Interviewer: The target is a bacterial histidine triad nucleotide-binding protein: MTESEDCLFCRIRDGEIPGEFVHRDDKAFAIRDISPRAPVHILIIPTEHIPSVGEITDAQLPVMGTLTGIANRLAKSEGISESGYRLAINNGPDAHMTVPHLHMHLIGGRSLGAEG

The starting design is an 80-residue minibinder: SAERRLRRIFEAIERFLNQIARELGYEDASFRFRHRGRVFEMEVKAPEDFREGYAYVALLDRIARKRGFRFRARVERLPR

Structure prediction before any mutation:
Amino acid sequence: MTESEDCLFCRIRDGEIPGEFVHRDDKAFAIRDISPRAPVHILIIPTEHIPSVGEITDAQLPVMGTLTGIANRLAKSEGISESGYRLAINNGPDAHMTVPHLHMHLIGGRSLGAEG
Amino acid sequence: SAERRLRRIFEAIERFLNQIARELGYEDASFRFRHRGRVFEMEVKAPEDFREGYAYVALLDRIARKRGFRFRARVERLPR
């Protein structure tokens, strides 16, 4: 069985496991983080199973623009465009990546600590 | 069936939580699913700072109740 068949985010995408969706289209979806680190903490996730940003192919690279565009739209609708927000993509265990499916964190709604 | 699909969700989250516990260095943590009739149960052994683990257990409670099943978590907190 492949990693995509056991993937938590793929199961959420497919309606097998519930998520709190704030965006959904044929290229990406966004859900609120189940253990938020800030008042706004949204995960923005390509519909395609890409295991990590470190494994992205040239053909898949356009998805990064898609995720960023969604992040900026959500920051506006969440009211944090002016106050500021952080976009983060974790890769590997030192970065605390827990789900092996590429996802971008949108974090804001308070003063944030330093990276690392 | 609703019961079978719920079992599959619990099994998937059980596997996921045990996997990430090991990857994050919570070597003694464990999550074990049990199913008895209309009661779904998760045995949880984990330190308090494994927040994702407890968040997913709370999610399972909501999923089960929404589908008309009972949920019970049996928690043993491990030292940090």

Where do they meet?

Designer: Two binder helices face a mostly loop-built site, spanning target residues from E5 to P18, I34 to R37, and P93 to P100. Every structure and binding effect here is computed from a model's judgment of the interface, not measured.

Interviewer: Binder A12 grazes target R11. Does A12L leave binding increased, decreased or unchanged?

Designer: Increased, by prediction. Leucine rests against target D6 and R11, probably covering surface that alanine cannot, although binder R51 loses its hydrogen bond to target S35. This mutant becomes the parent, the design to build on and compare against.

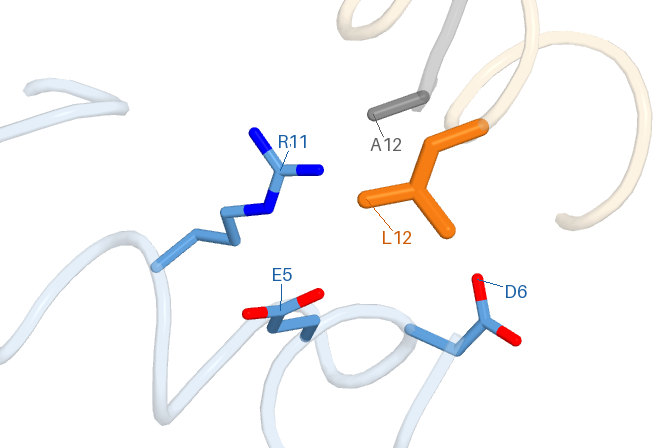
A12L is shown by target E5, D6 and R11, with the old side chain gray, the new orange and target residues blue. Only one of the repeated predictions is pictured each time, with dashes for its possible hydrogen bonds; the text counts only contacts that most of the models share.

Interviewer: L12Y+Y56I changes that leucine and a tyrosine lying against target L8 and I34. Is binding unaffected?

Designer: No, predicted binding drops sharply. The model cannot place the binder reliably, so no contacts show which substitution is responsible.

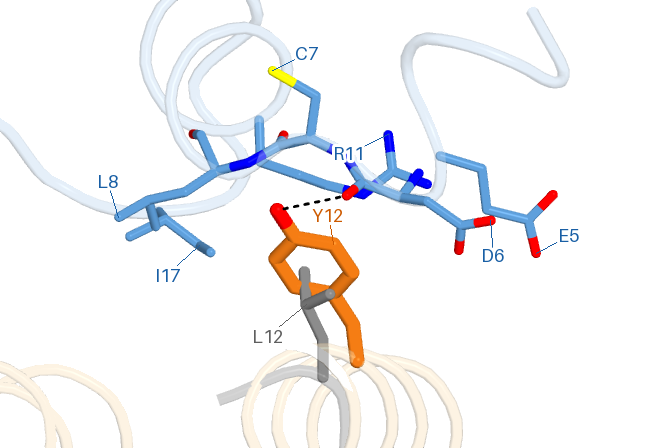
L12Y is shown by target E5, D6, C7, L8, R11 and I17.

Interviewer: Binder R51 only brushes target S35. Is the effect of R51P on affinity positive, negative or null?

Designer: Negative, as modelled. Proline brushes the same serine, so contacts don't explain it. Lacking a backbone hydrogen-bond donor, it may disturb helix 2.

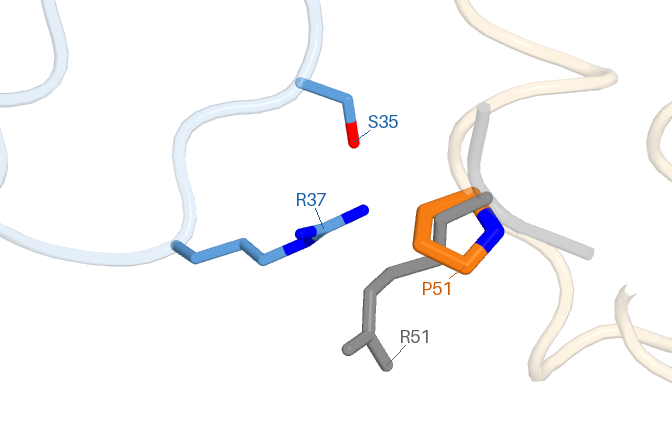
R51P is shown by target S35 and R37.

Interviewer: Binder I13 just reaches target I17. What does I13L do to engagement?

Designer: Essentially no change is predicted, so the parent stays. Leucine grazes target L8 instead, apparently trading one marginal hydrophobic contact for another.

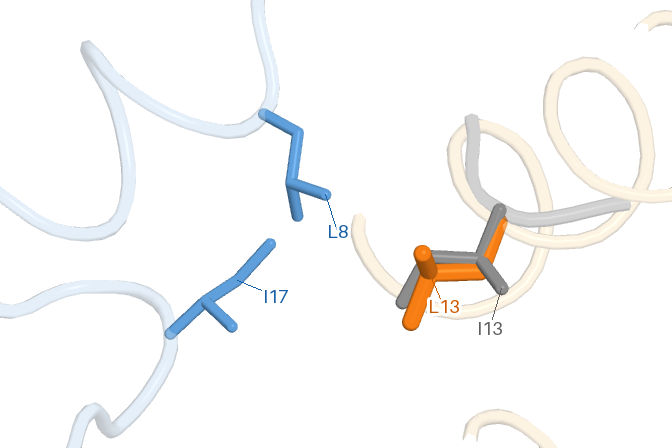
I13L is shown by target L8 and I17.

Interviewer: Binder I63 sits against target I17 and P18. How would you classify I63E?

Designer: Predicted binding increases, making this the parent. Glutamate keeps the contact with target P18, while binder L12 and I13 replace I9 against target I17. That shift may help, or this position may suit a polar tip.

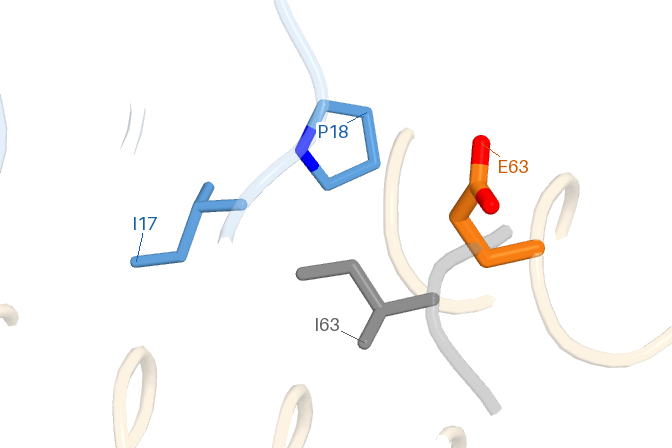
I63E is shown by target I17 and P18.

Interviewer: Binder E23 hardly meets target P93. Would E23R leave binding as it is?

Designer: No, computed binding rises greatly, and the substitution is carried forward. Arginine hydrogen-bonds to the backbone of target T98 and lies against P100. It probably gains by being long and able to donate hydrogen bonds, which a carboxylate cannot do.

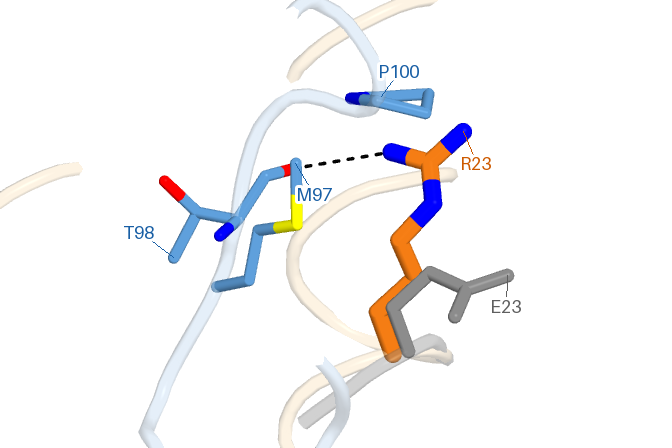
E23R is shown by target M97, T98 and P100.

Interviewer: Binder R8 forms a salt bridge with target E16 near target R11, and binder E63 contacts target P18. Is R8K+E63D positive, negative or null?

Designer: Strongly negative for predicted affinity. Lysine loses the bridge but stays near the like charge, and aspartate scarcely reaches the proline. Shorter reach at either position could be the cause.

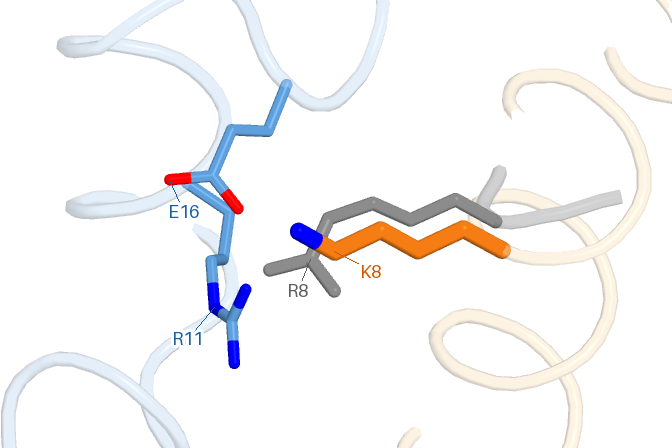
R8K is shown by target R11 and E16.

Interviewer: Binder L12 now lies against target R11 and I17. What do you predict for the reversal, L12A?

Designer: Probably weaker engagement. Alanine keeps both neighbours, but binder F16 leaves target D6, C7 and R11 for V99. Leucine may help hold that ring in place.

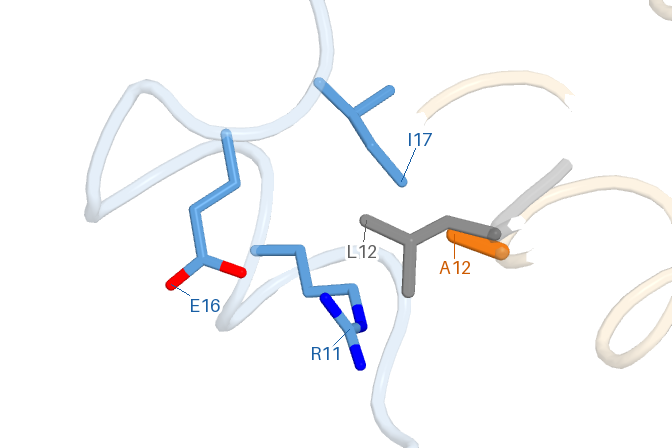
L12A is shown by target R11, E16 and I17.

Interviewer: Binder F16 covers target D6, C7, L8, R11 and I17, and binder A55 meets target I34. Does F16V+A55L increase binding, decrease it or neither?

Designer: A large decrease is predicted. Valine retains only target L8, while leucine touches target I34 and S35. Losing the broad ring looks costly, but this mutant cannot separate the two effects.

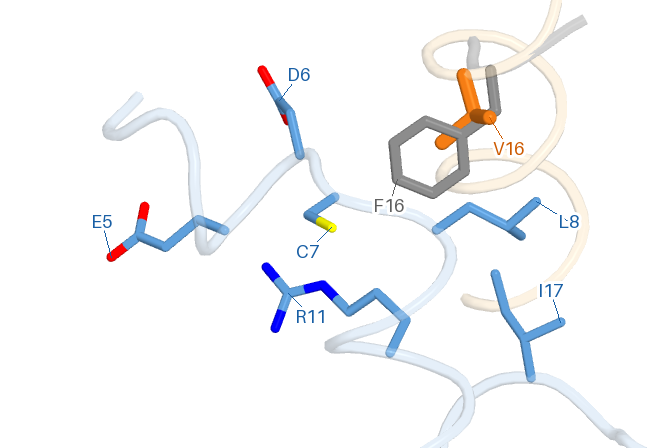
F16V is shown by target E5, D6, C7, L8, R11 and I17.

Interviewer: Binder I13 contacts target I17, and binder I20 contacts target T98. Is it true that I13L+I20M leaves binding unaffected?

Designer: No, it is expected to rise, and both join the parent. Each keeps its partner, and binder E52 settles against target H96 and T98. Since I13L alone is neutral in an earlier parent, flexible methionine may be easing the fit, though it isn't tested alone.

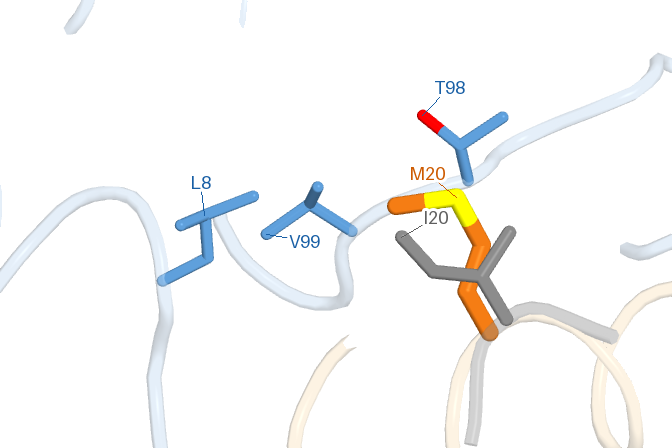
I20M is shown by target L8, T98 and V99.

Interviewer: Binder R15 has a salt bridge to target D6 but sits near target R11. Which way does R15Y move affinity?

Designer: The computed effect is about null, so arginine stays. Tyrosine leans on target D6 and hydrogen-bonds to it. That, with less charge repulsion, plausibly offsets the lost bridge.

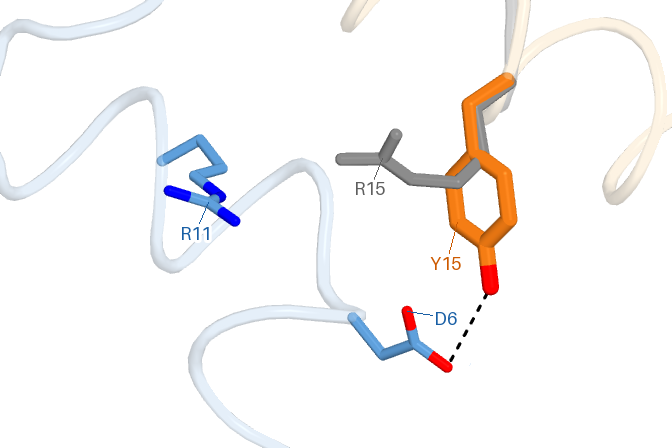
R15Y is shown by target D6 and R11.

Interviewer: Binder R23 engages the target's T98 backbone and P100. What follows from R23V?

Designer: Weaker engagement is predicted. Valine only skims target P93, M97 and T98, and binder E52 loses its links to target R37 and H96. This suggests arginine's backbone bond steadies this end of the interface.

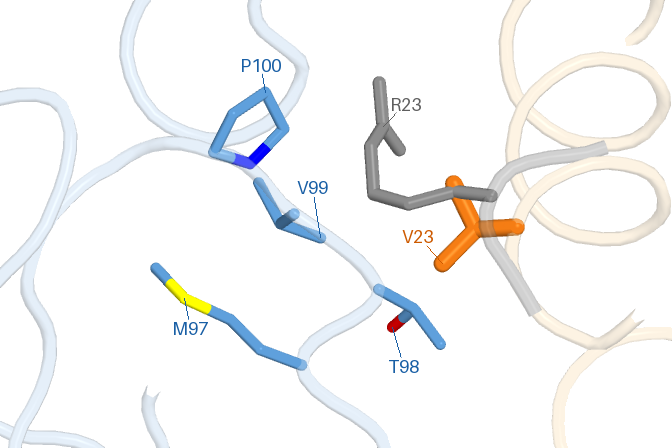
R23V is shown by target M97, T98, V99 and P100.

Interviewer: Binder L59 rests on target P18 and I34. With L59F, is binding increased, decreased or unchanged?

Designer: About unchanged in the model, so leucine remains. Phenylalanine adds target I17 to those contacts, but either hydrophobic side chain seems sufficient.

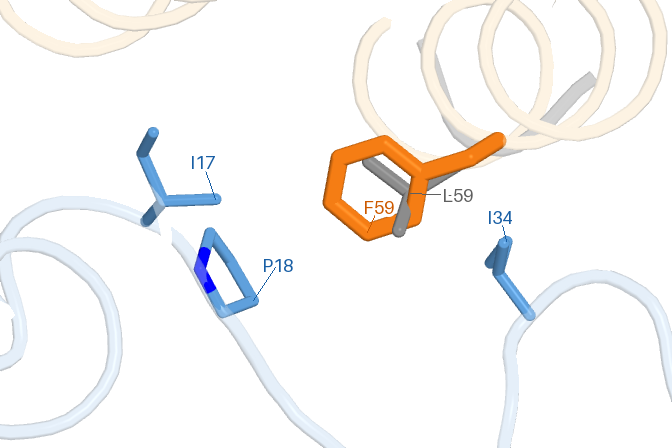
L59F is shown by target I17, P18 and I34.

Interviewer: Binder L13 touches target I17, and binder R51 now lies against the like-charged target R37. Is binding indifferent to L13F+R51A?

Designer: No, it is predicted to fall steeply. Phenylalanine contacts target L8 and I17, alanine just grazes target S35, and binder F16 loses target D6 and C7. The new ring may crowd its neighbour, or the arginine may matter despite its charge, as R51P also suggests.

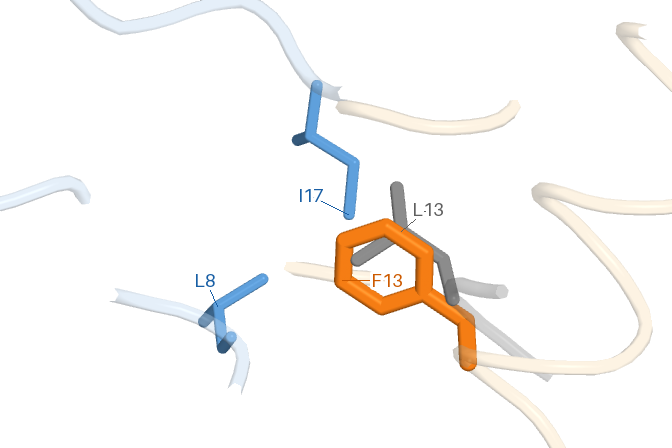
L13F is shown by target L8 and I17.

Interviewer: Binder L24 meets target H96 and T98, and binder A55 meets target I34 and S35. Is L24M+A55G positive, negative or null?

Designer: Roughly null, as computed, and neither is kept. Methionine preserves both contacts, while glycine hardly reaches target I34. Both seem tolerated, unless their effects cancel.

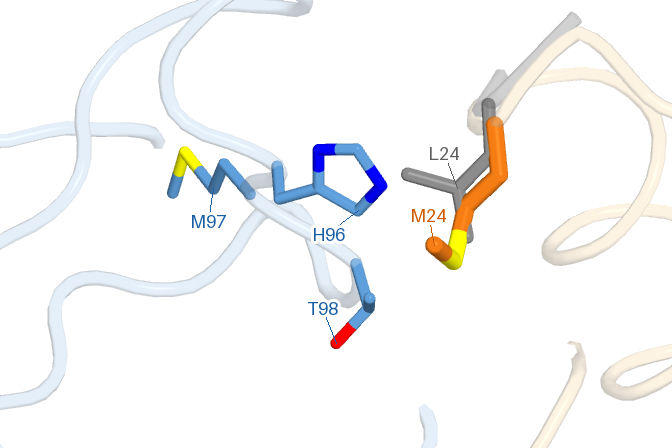
L24M is shown by target H96, M97 and T98.

Interviewer: Binder Y56 sits on target L8 and I34, while binder D61 has no lasting target contact. What do you expect from Y56W+D61E?

Designer: Probably no change in engagement, so the parent stands. Tryptophan covers the same pair, and glutamate also stays clear of the target. Another large aromatic ring appears to suit this hydrophobic patch.

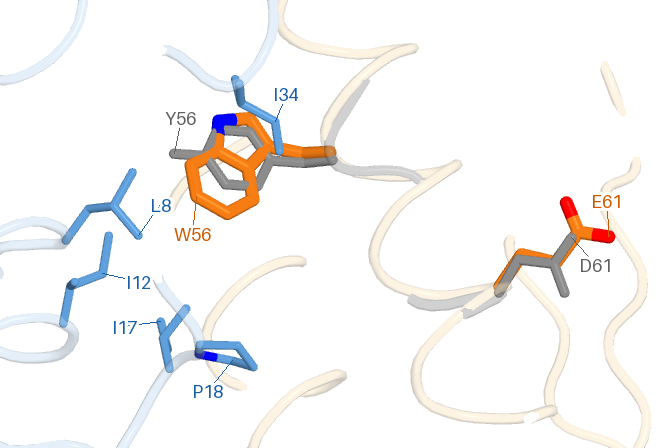
Y56W+D61E is shown with target L8, I12, I17, P18 and I34.

Interviewer: Binder M20 rests on target T98, and binder E63 on target P18. How would you classify M20T+E63Y?

Designer: Predicted binding is greatly decreased. Both contacts persist, and threonine and tyrosine even hydrogen-bond to the backbones of target T98 and E16, respectively. However, binder I9 leaves target P18 and binder L13 leaves target I17. Disturbed packing may outweigh the new bonds, with either substitution responsible.

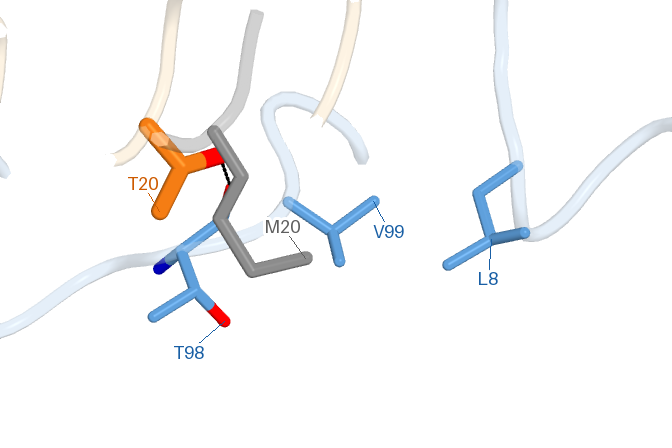
M20T is shown by target L8, T98 and V99.

Interviewer: Binder A55 nestles against target I34 and S35. Would A55L alone leave binding unaffected?

Designer: No, modelled binding drops heavily. Leucine touches the same residues, but binder E52 no longer packs against target H96 and T98, so the bulk probably wedges the surfaces apart. The loss with F16V+A55L therefore cannot be pinned on valine.

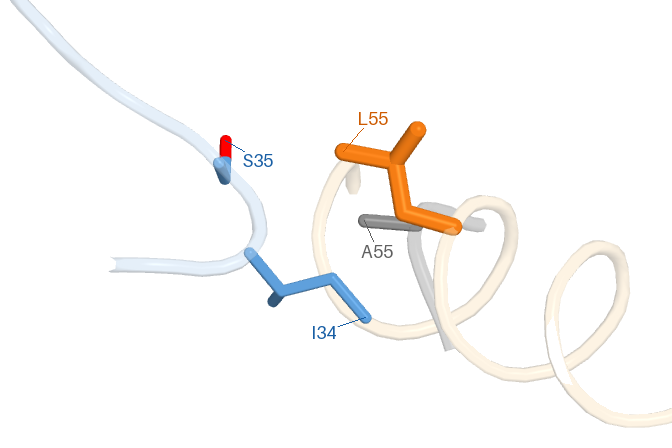
A55L is shown by target I34 and S35.

Interviewer: Binder L13 contacts target I17, and binder Y56 contacts target L8 and I34. What is the consequence of L13V+Y56V?

Designer: Much weaker engagement is predicted, with no dependable placement to inspect. Like L12Y+Y56I, it swaps the ring at 56 for a smaller, branched side chain. That suggests the ring matters, though neither mutant isolates it.

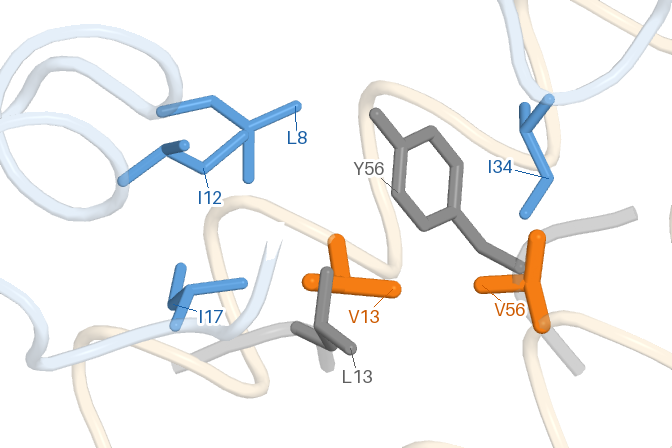
L13V+Y56V is shown with target L8, I12, I17 and I34.

Interviewer: Which design ranks highest overall?

Designer: A12L+I13L+I20M+E23R+I63E, with a confidently modelled interface and far better predicted binding than the start: SAERRLRRIFELLERFLNQMARRLGYEDASFRFRHRGRVFEMEVKAPEDFREGYAYVALLDREARKRGFRFRARVERLPR

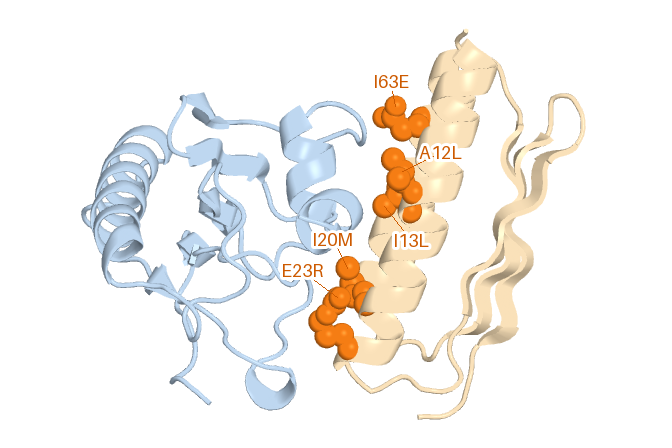
The final complex shows the target in pale blue and the binder in pale orange, with side chains that differ from the start as orange spheres.

Interviewer: What does this target want from a binder?

Designer: On helix 1, the predictions favor arginine at 23 to reach the target's T98 backbone, and leucine at 12 against target R11 and I17. Binder F16 spreads across the neighbouring surface, and L13 with M20 is favored as a pair. On helix 2, they favor a small residue at 55 and probably an aromatic at 56, both against target I34, with leucine or phenylalanine at 59 and glutamate at 63 beside target P18.

They disfavor bulk at 55, proline at 51, and short side chains at 12 or 23. Paired substitutions also caution, less conclusively, against shortening 8 or 63 or enlarging 13. Extra contacts or hydrogen bonds promise little when the surrounding packing suffers.